# Reading mutations at a minibinder–thioesterase interface

The target is a thioesterase from Oceanospirillales, and the binder is a 63-residue miniprotein.

Target sequence: MNLIFRMLRLLLLRKRLSQIEVLELSHTQIRVWPTDCDFNFHLTNSRYPALLDLARTQYLIQINSLSKFFGGGWKSVLSSQSISFIKEIKPLAKVDITTRVLSWNRKYCYIEHQFLVAGQLHAKALARVAFIKGRRVRAFDKLLIELDEVHVIESPEESAQITAWLQLLESKKV

Starting design: MKEFIERIYEYAREQGSPRSIFIALEFARVLAEVGEDDPEEALQLFKMYVQQVSRDGRYFDLV

Here is the predicted structure of the unmutated complex.
């Protein structure tokens, strides 16, 4: 089952999703099909980024932001992503992909993902996302204000995990 | 359903790319699986998705 099929299915079924708060954990549940796997019968590593795209799209739907991206002039851009593969994921497994915004600054939003199978961690990821409106990068709080002018949400403090990741990313530019 | 599917393919052909045709084929498969009670809303979602994917040719441009 390819990403385009999964995305279109998500969009058609979007009204069945419950709304969540901005800092709440989103749960994207998928079943691994044999066509998602390699010859060793594991979810192939090249599929993980596509499933994370799906999970982030579901998160954006669940915070009531889809219309901002579909017709509202907003875009999201993945600037960097780190994926750690811990345990293989087998065909027909039910996977719970979690999405949680950790923190943001004036340029980037930092998101944590986990791939859970029967409650066990099989992979984890960090995503660095930029939001764009009118060809300019906008802080995530600008998007949040457009969603709810009344409830101002401040960024949580940057975690040590994100700080360390950013140091690695800076070293790669040298 | 038949008229609605024809509108999807017509829009995809007007976009002039093989990718738009592939997306139309996948959308028809999804509709066959899950159905849709609001054809105009479904058509609008399809058009907006095709536009997003056409502009997002790189992993930096995601939804």
């Amino acid at each position: 089952m390819n990403l385009i099929f999964r995305m279109l299915r998500l969009l058609l079924l979007r009204k069945r999703l419950s709304q969540i708060e901005v800092l709440e954990l989103s749960h994207t549940q998928i079943r691994v099909w044999p066509t998602d796997c390699d010859f060793n019968f594991h979810l192939t590593n090249s599929r993980y980024p596509a499933l994370l795209d799906l999970a982030r799209t579901q998160y954006l739907i669940q915070i009531n932001s889809l219309s901002k991206f579909f017709g509202g002039g907003w875009k999201s851009v993945l600037s960097s992503q780190s994926i750690s593969f811990i345990k293989e994921i087998k065909p027909l497994a039910k996977v719970d992909i979690t999405t949680r915004v950790l923190s943001w600054n004036r340029k980037y939003c930092y998101i944590e993902h986990q791939f859970l199978v029967a409650g066990q961690l099989h992979a984890k990821a960090l995503a660095r996302v930029a939001f764009i409106k009118g060809r300019r990068v906008r802080a995530f709080d600008k998007l949040l204000i457009e969603l709810d002018e009344v409830h101002v949400i401040e960024s949580p403090e940057e975690s040590a995990q994100i700080t360390a990741w950013l140091q690695l990313l800076e070293s790669k530019k040298v | 359903m038949k008229e609605f599917i024809e509108r999807i393919y017509e829009y995809a052909r007007e976009q002039g790319s093989p990718r738009s045709i592939f997306i139309a084929l996948e959308f028809a498969r999804v509709l066959a699986e899950v159905g849709e009670d609001d054809p105009e809303e479904a058509l609008q979602l399809f058009k907006m998705y095709v536009q997003q994917v056409s502009r997002d040719g790189r992993y930096f441009d995601l939804v």

The structures and binding effects described here are plausible, but all are computed and none is measured.

The starting design lies against the target's N-terminal helix. From the binder's second helix, Phe22, Ile23, Phe27, Val30 and Leu31 cover a greasy stripe formed by target Ile4, Phe5, Leu8 and Leu12. From its third helix, Leu45, Met48 and Tyr49 meet target Met7, Leu8, Leu11, Arg14 and Phe70. Binder Glu33 and Glu41 pair with nearby basic residues, and the C-terminal tail reaches target Thr57 and the strand bearing Lys75 and Ser76.

Each round mutates the working design, meaning the best so far, and is compared with it.

## Round 1: E26L

E26L may render the binder far less potent at binding the target. Glu26, in the second helix, hydrogen-bonds to target Asn2 and rests against target Ile4. Leucine offers similar bulk but cannot make that hydrogen bond, so this edge of the site may prefer a polar tip. The variant has no reliable modelled placement, which leaves the cause uncertain, and Glu26 stays.

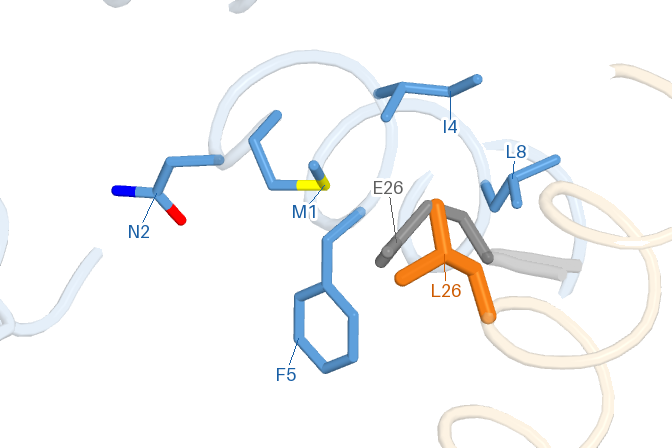
E26L near target Asn2, Ile4, Phe5 and Leu8, with the old side chain gray, the new one orange and target residues blue. In every panel, a dashed line is a polar contact in that particular model; the text counts only contacts that most of the models share.

## Round 2: Q52E

According to the structural model, Q52E leaves binding essentially unaffected. Gln52, in the third helix, only grazes target Phe69 and Phe70, while glutamate settles against Phe70. An aromatic ring offers no complementary charge to a carboxylate, which may be why the closer contact earns nothing. Gln52 is retained.

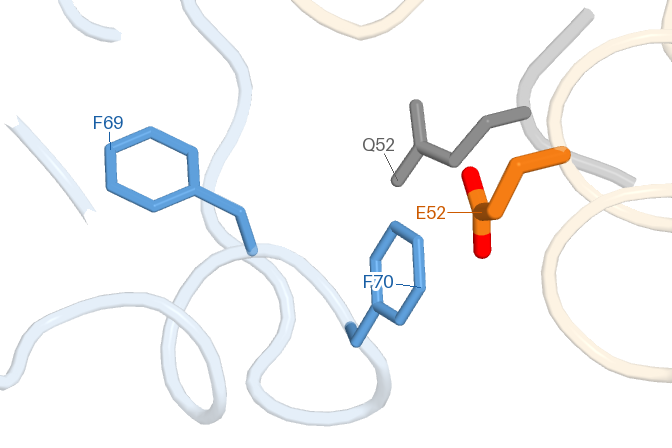
Q52E beside target Phe69 and Phe70.

## Round 3: D61P+L62F

With D61P+L62F, the predicted association with the target seems to hold. In the tail, proline gives up the salt bridge from Asp61 to target Lys75 and finds no stable partner. Phe62 preserves the backbone hydrogen bond to target Ser76 and adds packing against target Leu11, Thr57, Leu66, Phe69 and Phe70. Binder Tyr59 and Phe60 also pick up contacts, while Ile23 loses one. Gains and losses may cancel, and neither mutation is adopted here.

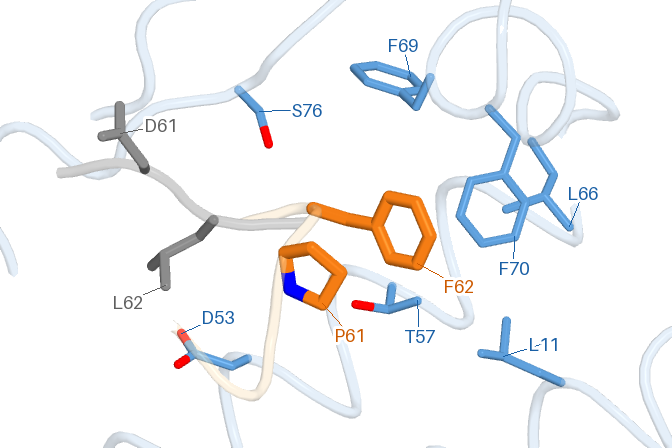
D61P+L62F with target Leu11, Thr57, Leu66, Phe69, Phe70 and Ser76.

## Round 4: E41D

The predicted outcome for E41D, against the working design, is a gain. Glu41, in the third helix, forms salt bridges with target Arg14 and Lys15, whereas aspartate reaches only Arg14. The contacts do not explain the improvement, although a shorter side chain might give up less freedom on pairing. Asp41 joins the working design.

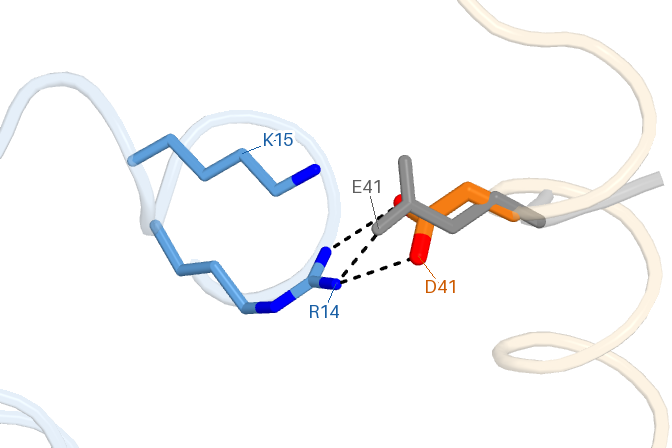
E41D facing target Arg14 and Lys15.

## Round 5: Y49I

Next to the working design, the Y49I variant is expected to bind about equally well. Tyr49, in the third helix, lies against target Met7, Leu8 and Leu11. Isoleucine keeps both leucines and exchanges Met7 for target Phe70, so a smaller hydrophobe appears to serve.

Elsewhere, binder Asp37 gains a salt bridge to target Arg16, while the Glu33 bridge to target Arg9 and the Glu26 hydrogen bond to target Asn2 disappear. Losing that hydrogen bond is therefore unlikely to be the whole story of round 1. Tyr49 remains.

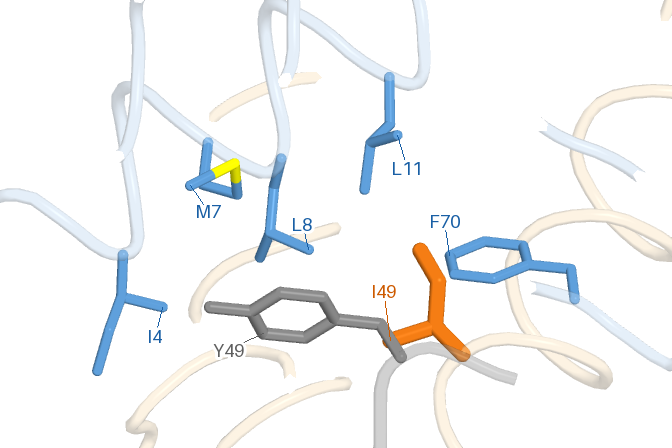
Y49I among target Ile4, Met7, Leu8, Leu11 and Phe70.

## Round 6: F60R

The binder is altered by F60R, and its predicted grip stays much as it was. At this stage Phe60, in the tail, only brushes target Ser76, and arginine makes no lasting contact. Even a drastic chemical change can pass unnoticed where there is little to lose. The working design keeps Phe60.

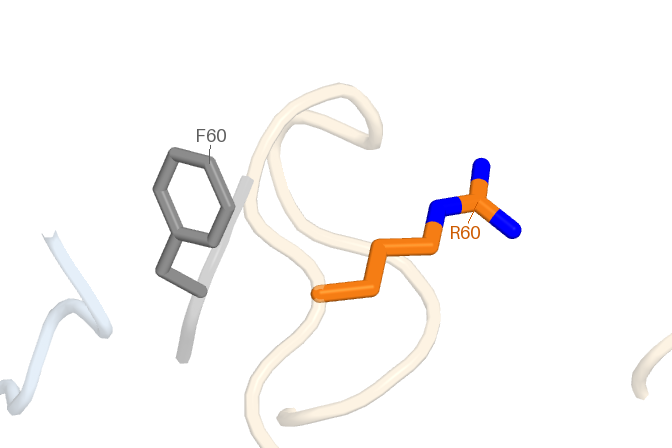
F60R, with the old binder overlaid on the new pose and no target residue near enough to draw.

## Round 7: V30M+E33Y+Y49I

V30M+E33Y+Y49I may make the binder much less potent, and no trustworthy bound arrangement emerges. In the working design, Val30 fits against target Phe5, Leu8 and Arg9, Glu33 pairs with that arginine, and Tyr49 covers target Met7, Leu8 and Leu11. Y49I alone was tolerated, so suspicion falls on the second helix. Methionine may crowd a snug site, and tyrosine replaces a matching charge with a large ring. These effects cannot be separated, and the set is dropped.

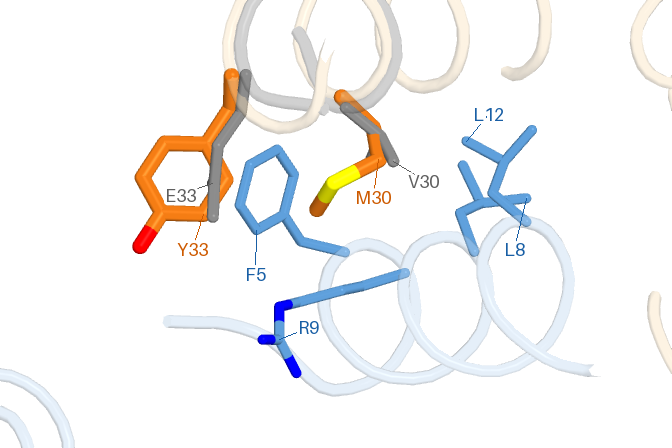
V30M and E33Y beside target Phe5, Leu8, Arg9 and Leu12.

## Round 8: L45M+L62F

According to the model, L45M+L62F increases binding. Leu45, in the third helix, touches target Leu11, Leu12 and Phe70. The longer, more flexible methionine trades Leu12 for target Arg14 and Leu66. In the tail, Leu62 now sits by target Arg56 and Ser76, and phenylalanine instead meets target Thr57, Leu66 and Phe69. Binder Asp41 also gains a bridge to target Lys15, and Ile23 reaches target Leu8.

Both new side chains plausibly fill the hydrophobic patch around target Leu66, though neither is tested alone. Both are carried forward.

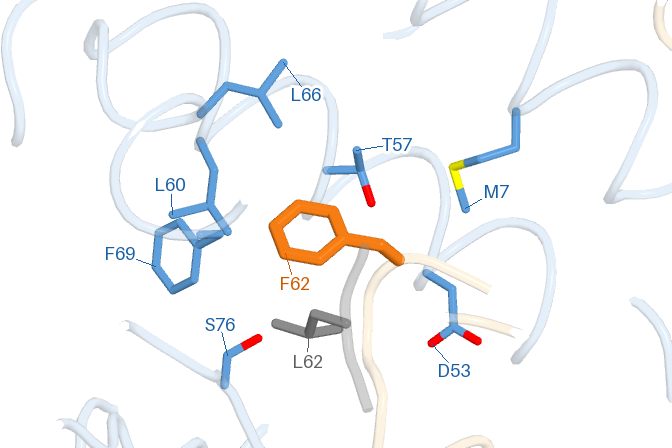
L62F with target Met7, Thr57, Leu60, Leu66, Phe69 and Ser76.

## Round 9: F27V+V30Q

With F27V+V30Q, the modelled association seems to deteriorate sharply. Phe27 spans target Leu8 and Leu12, and Val30 lies on target Phe5, Leu8 and Arg9. Valine at 27 removes much of the covering surface, while glutamine at 30 brings a polar amide to a largely oily face. Either could be responsible, and the model cannot place the variant with confidence. Both mutations are discarded.

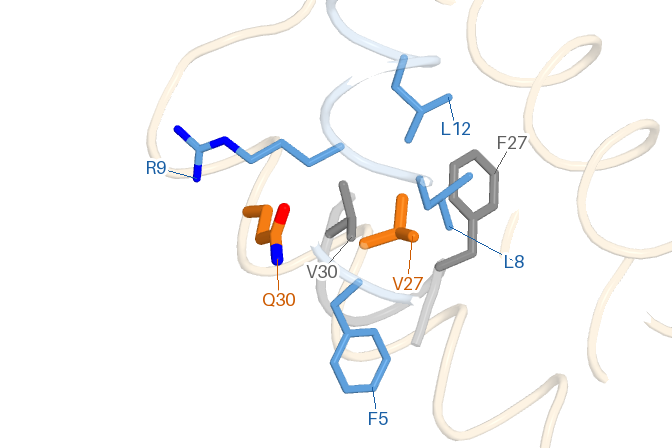
F27V+V30Q along target Phe5, Leu8, Arg9 and Leu12.

## Round 10: E36P+D61L+V63Q

Measured only by prediction against the working design, E36P+D61L+V63Q is a gain. Asp61 has by now come close to target Asp53, a like charge. Leucine removes that repulsion, contacts target Thr57 and Phe69, and hydrogen-bonds through its backbone to target Ser76. Loop position 36 hardly touches target Leu12 before or after, and position 63 shifts from skimming target Asp53 to skimming the Ser76 strand.

Nearby, binder Phe60 gains target Met7, and Phe62 moves from target Thr57 toward Arg56 and Ser76. Binder Val30 loses target Leu8, and Glu33 loses its salt bridge. D61L offers the clearest chemical rationale, but its contribution is not isolated. All three mutations enter the working design.

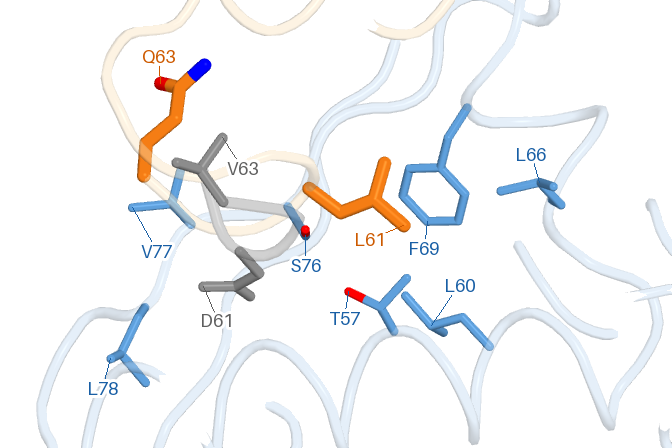
D61L and V63Q near target Thr57, Phe69, Ser76, Val77 and Leu78.

## Round 11: L31M

Next to the working design, the L31M variant is predicted to bind worse. Both side chains touch target Leu12 from the second helix. With methionine, however, binder Phe27 loses its own contact with Leu12, while Val30 regains target Leu8. Branched leucine may support the neighboring ring better than a flexible chain does. Leu31 stays.

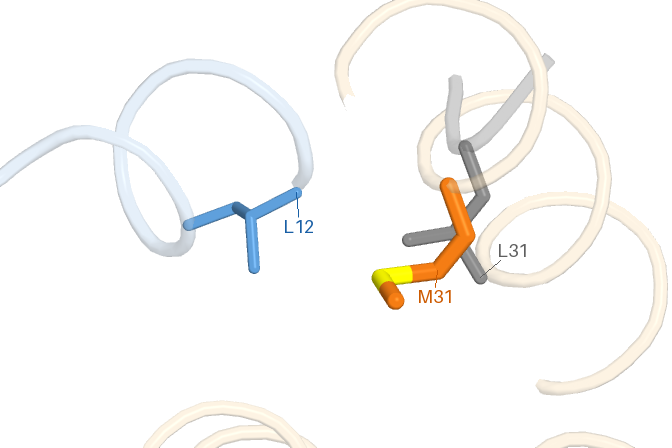
L31M against target Leu12.

## Round 12: E26S+R29E+F60R

The binder is altered by E26S+R29E+F60R, and its computed grip loosens. Ser26 loses the hydrogen bond to target Asn2 and makes only glancing contacts. Glu29, like Arg29, rests on target Phe5. Phe60 now nestles among target Met7, Leu11 and Phe70, and arginine leaves this cluster for target Ala50 and Asp53.

A restored Glu33 bridge to target Arg9 and a backbone hydrogen bond from binder Gln63 to target Leu78 do not compensate. F60R, harmless in round 6, may matter now that the ring is engaged, but the other mutations could equally contribute. None is kept.

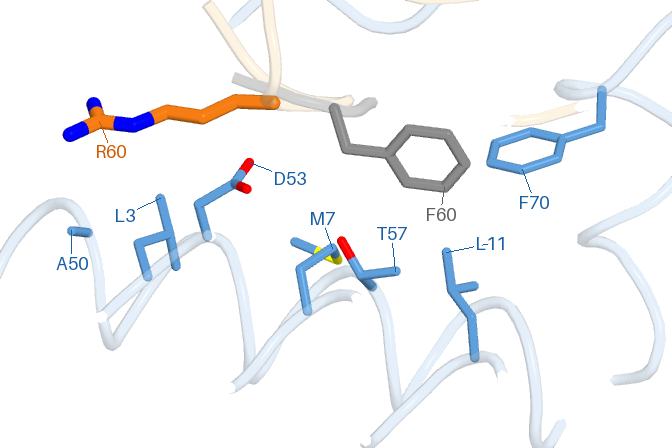
F60R with target Met7, Leu11, Ala50, Asp53 and Phe70.

## Round 13: M45V

M45V may leave the binder less potent at binding the target. Met45 extends across target Leu11, Arg14 and Phe70, whereas valine reaches only Leu11. Binder Ile23 and Leu31 also lose contacts with the target helix, although Glu33 regains its bridge. The position appears to need reach as well as hydrophobicity, and Met45 is retained.

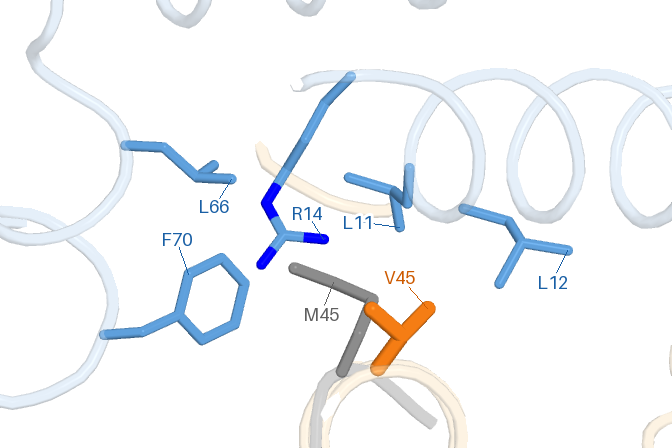
M45V near target Leu11, Leu12, Arg14, Leu66 and Phe70.

## Round 14: F27I

According to the structural model, F27I greatly decreases binding. Isoleucine holds on to target Leu12 but loses target Leu8, and a new contact from binder Val30 to Leu12 does not make up for it. This single mutation suggests that the broad ring is needed to span both leucines, consistent with round 9. Phe27 stays.

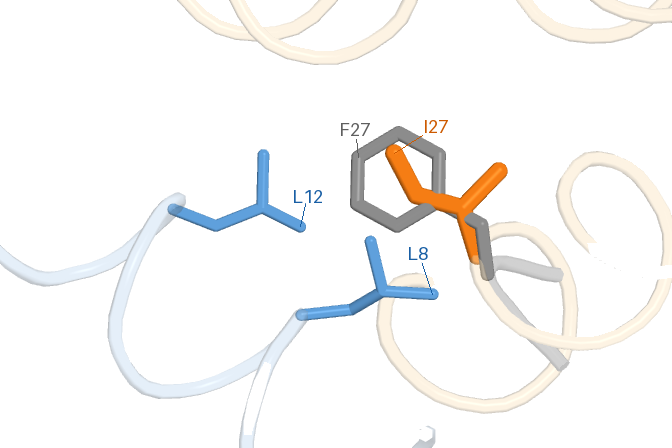
F27I beside target Leu8 and Leu12.

## Round 15: V34L+D56E+L61E

With V34L+D56E+L61E, the predicted association seems to deteriorate severely. Loop position 34 keeps its contact with target Leu13, and position 56, in the third helix, loses only a faint touch on target Lys75. Glu61 gives up the packing on target Thr57 and Phe69 and the backbone bond to Ser76, ending up barely in reach of target Ser79. Binder Ile23, Leu31 and Phe62 lose contacts too. Returning a charge to position 61 is the likeliest cause, though it is not isolated. The set is dropped.

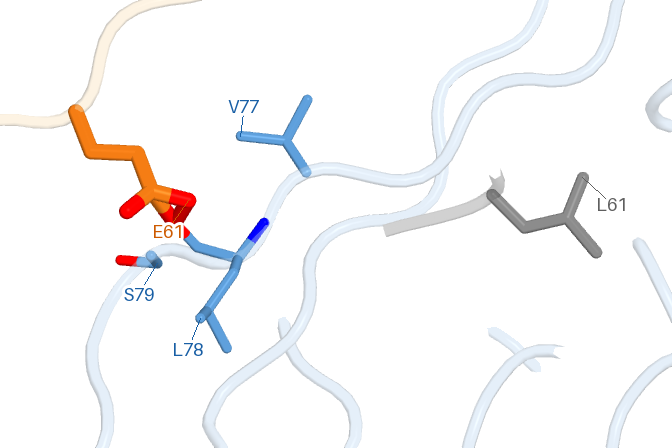
L61E near target Val77, Leu78 and Ser79, with the old binder overlaid on the new pose.

## Round 16: M45S

The expected outcome for M45S, relative to the working design, is a loss. Serine still touches target Leu11 and hydrogen-bonds to target Arg14, but cannot reach target Phe70. Binder Asp41 adds packing against target Lys15. As with valine, shortening the side chain seems to sacrifice useful buried surface, which the hydrogen bond does not repay. Met45 remains.

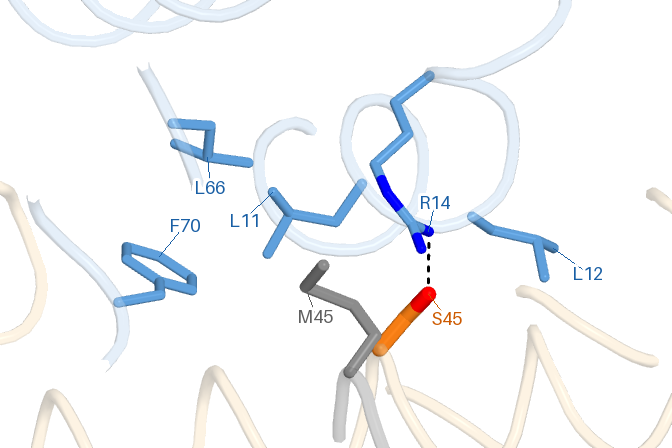
M45S near target Leu11, Leu12, Arg14, Leu66 and Phe70.

## The final design

The best design is the one reached in round 10, carrying E36P+E41D+L45M+D61L+L62F+V63Q. It is predicted to bind far better than the starting design, and its interface is modelled with confidence.

Final sequence: MKEFIERIYEYAREQGSPRSIFIALEFARVLAEVGPDDPEDALQMFKMYVQQVSRDGRYFLFQ

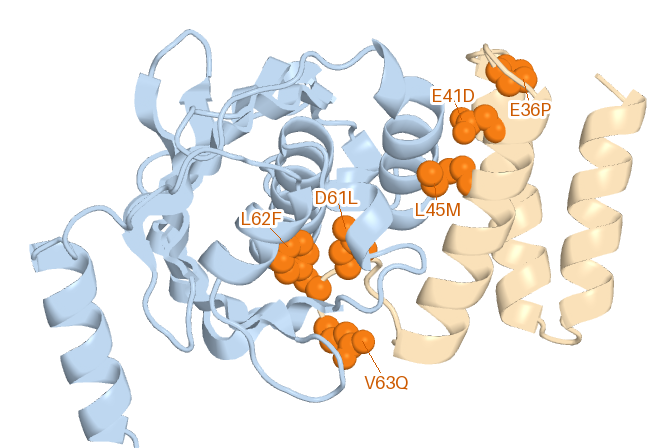
The final complex, with the target pale blue, the binder pale orange and side chains that differ from the start shown as orange spheres.

## What this target wants

The predictions favor close hydrophobic coverage of the target's N-terminal helix. On the binder, that means an aromatic ring at 27 spanning target Leu8 and Leu12, leucine at 31 and, less certainly, a compact valine at 30. Position 45 does best with a long nonpolar chain reaching target Phe70, while 49 accepts tyrosine or isoleucine.

At the edges, the predictions favor glutamate at binder position 26, near target Asn2, and aspartate at 41, facing target Arg14 and Lys15.

In the tail, the favored arrangement is hydrophobic, although the evidence comes from combined mutations. Binder Phe60 meets target Met7, Leu11 and Phe70, Leu61 meets target Thr57 and Phe69, and Phe62 meets target Arg56, Leu60, Ser76 and Val129.

The predictions argue against shrinking binder positions 27 or 45, replacing Glu26 with leucine or Leu31 with methionine, and probably against putting charge into the tail where it packs against the target.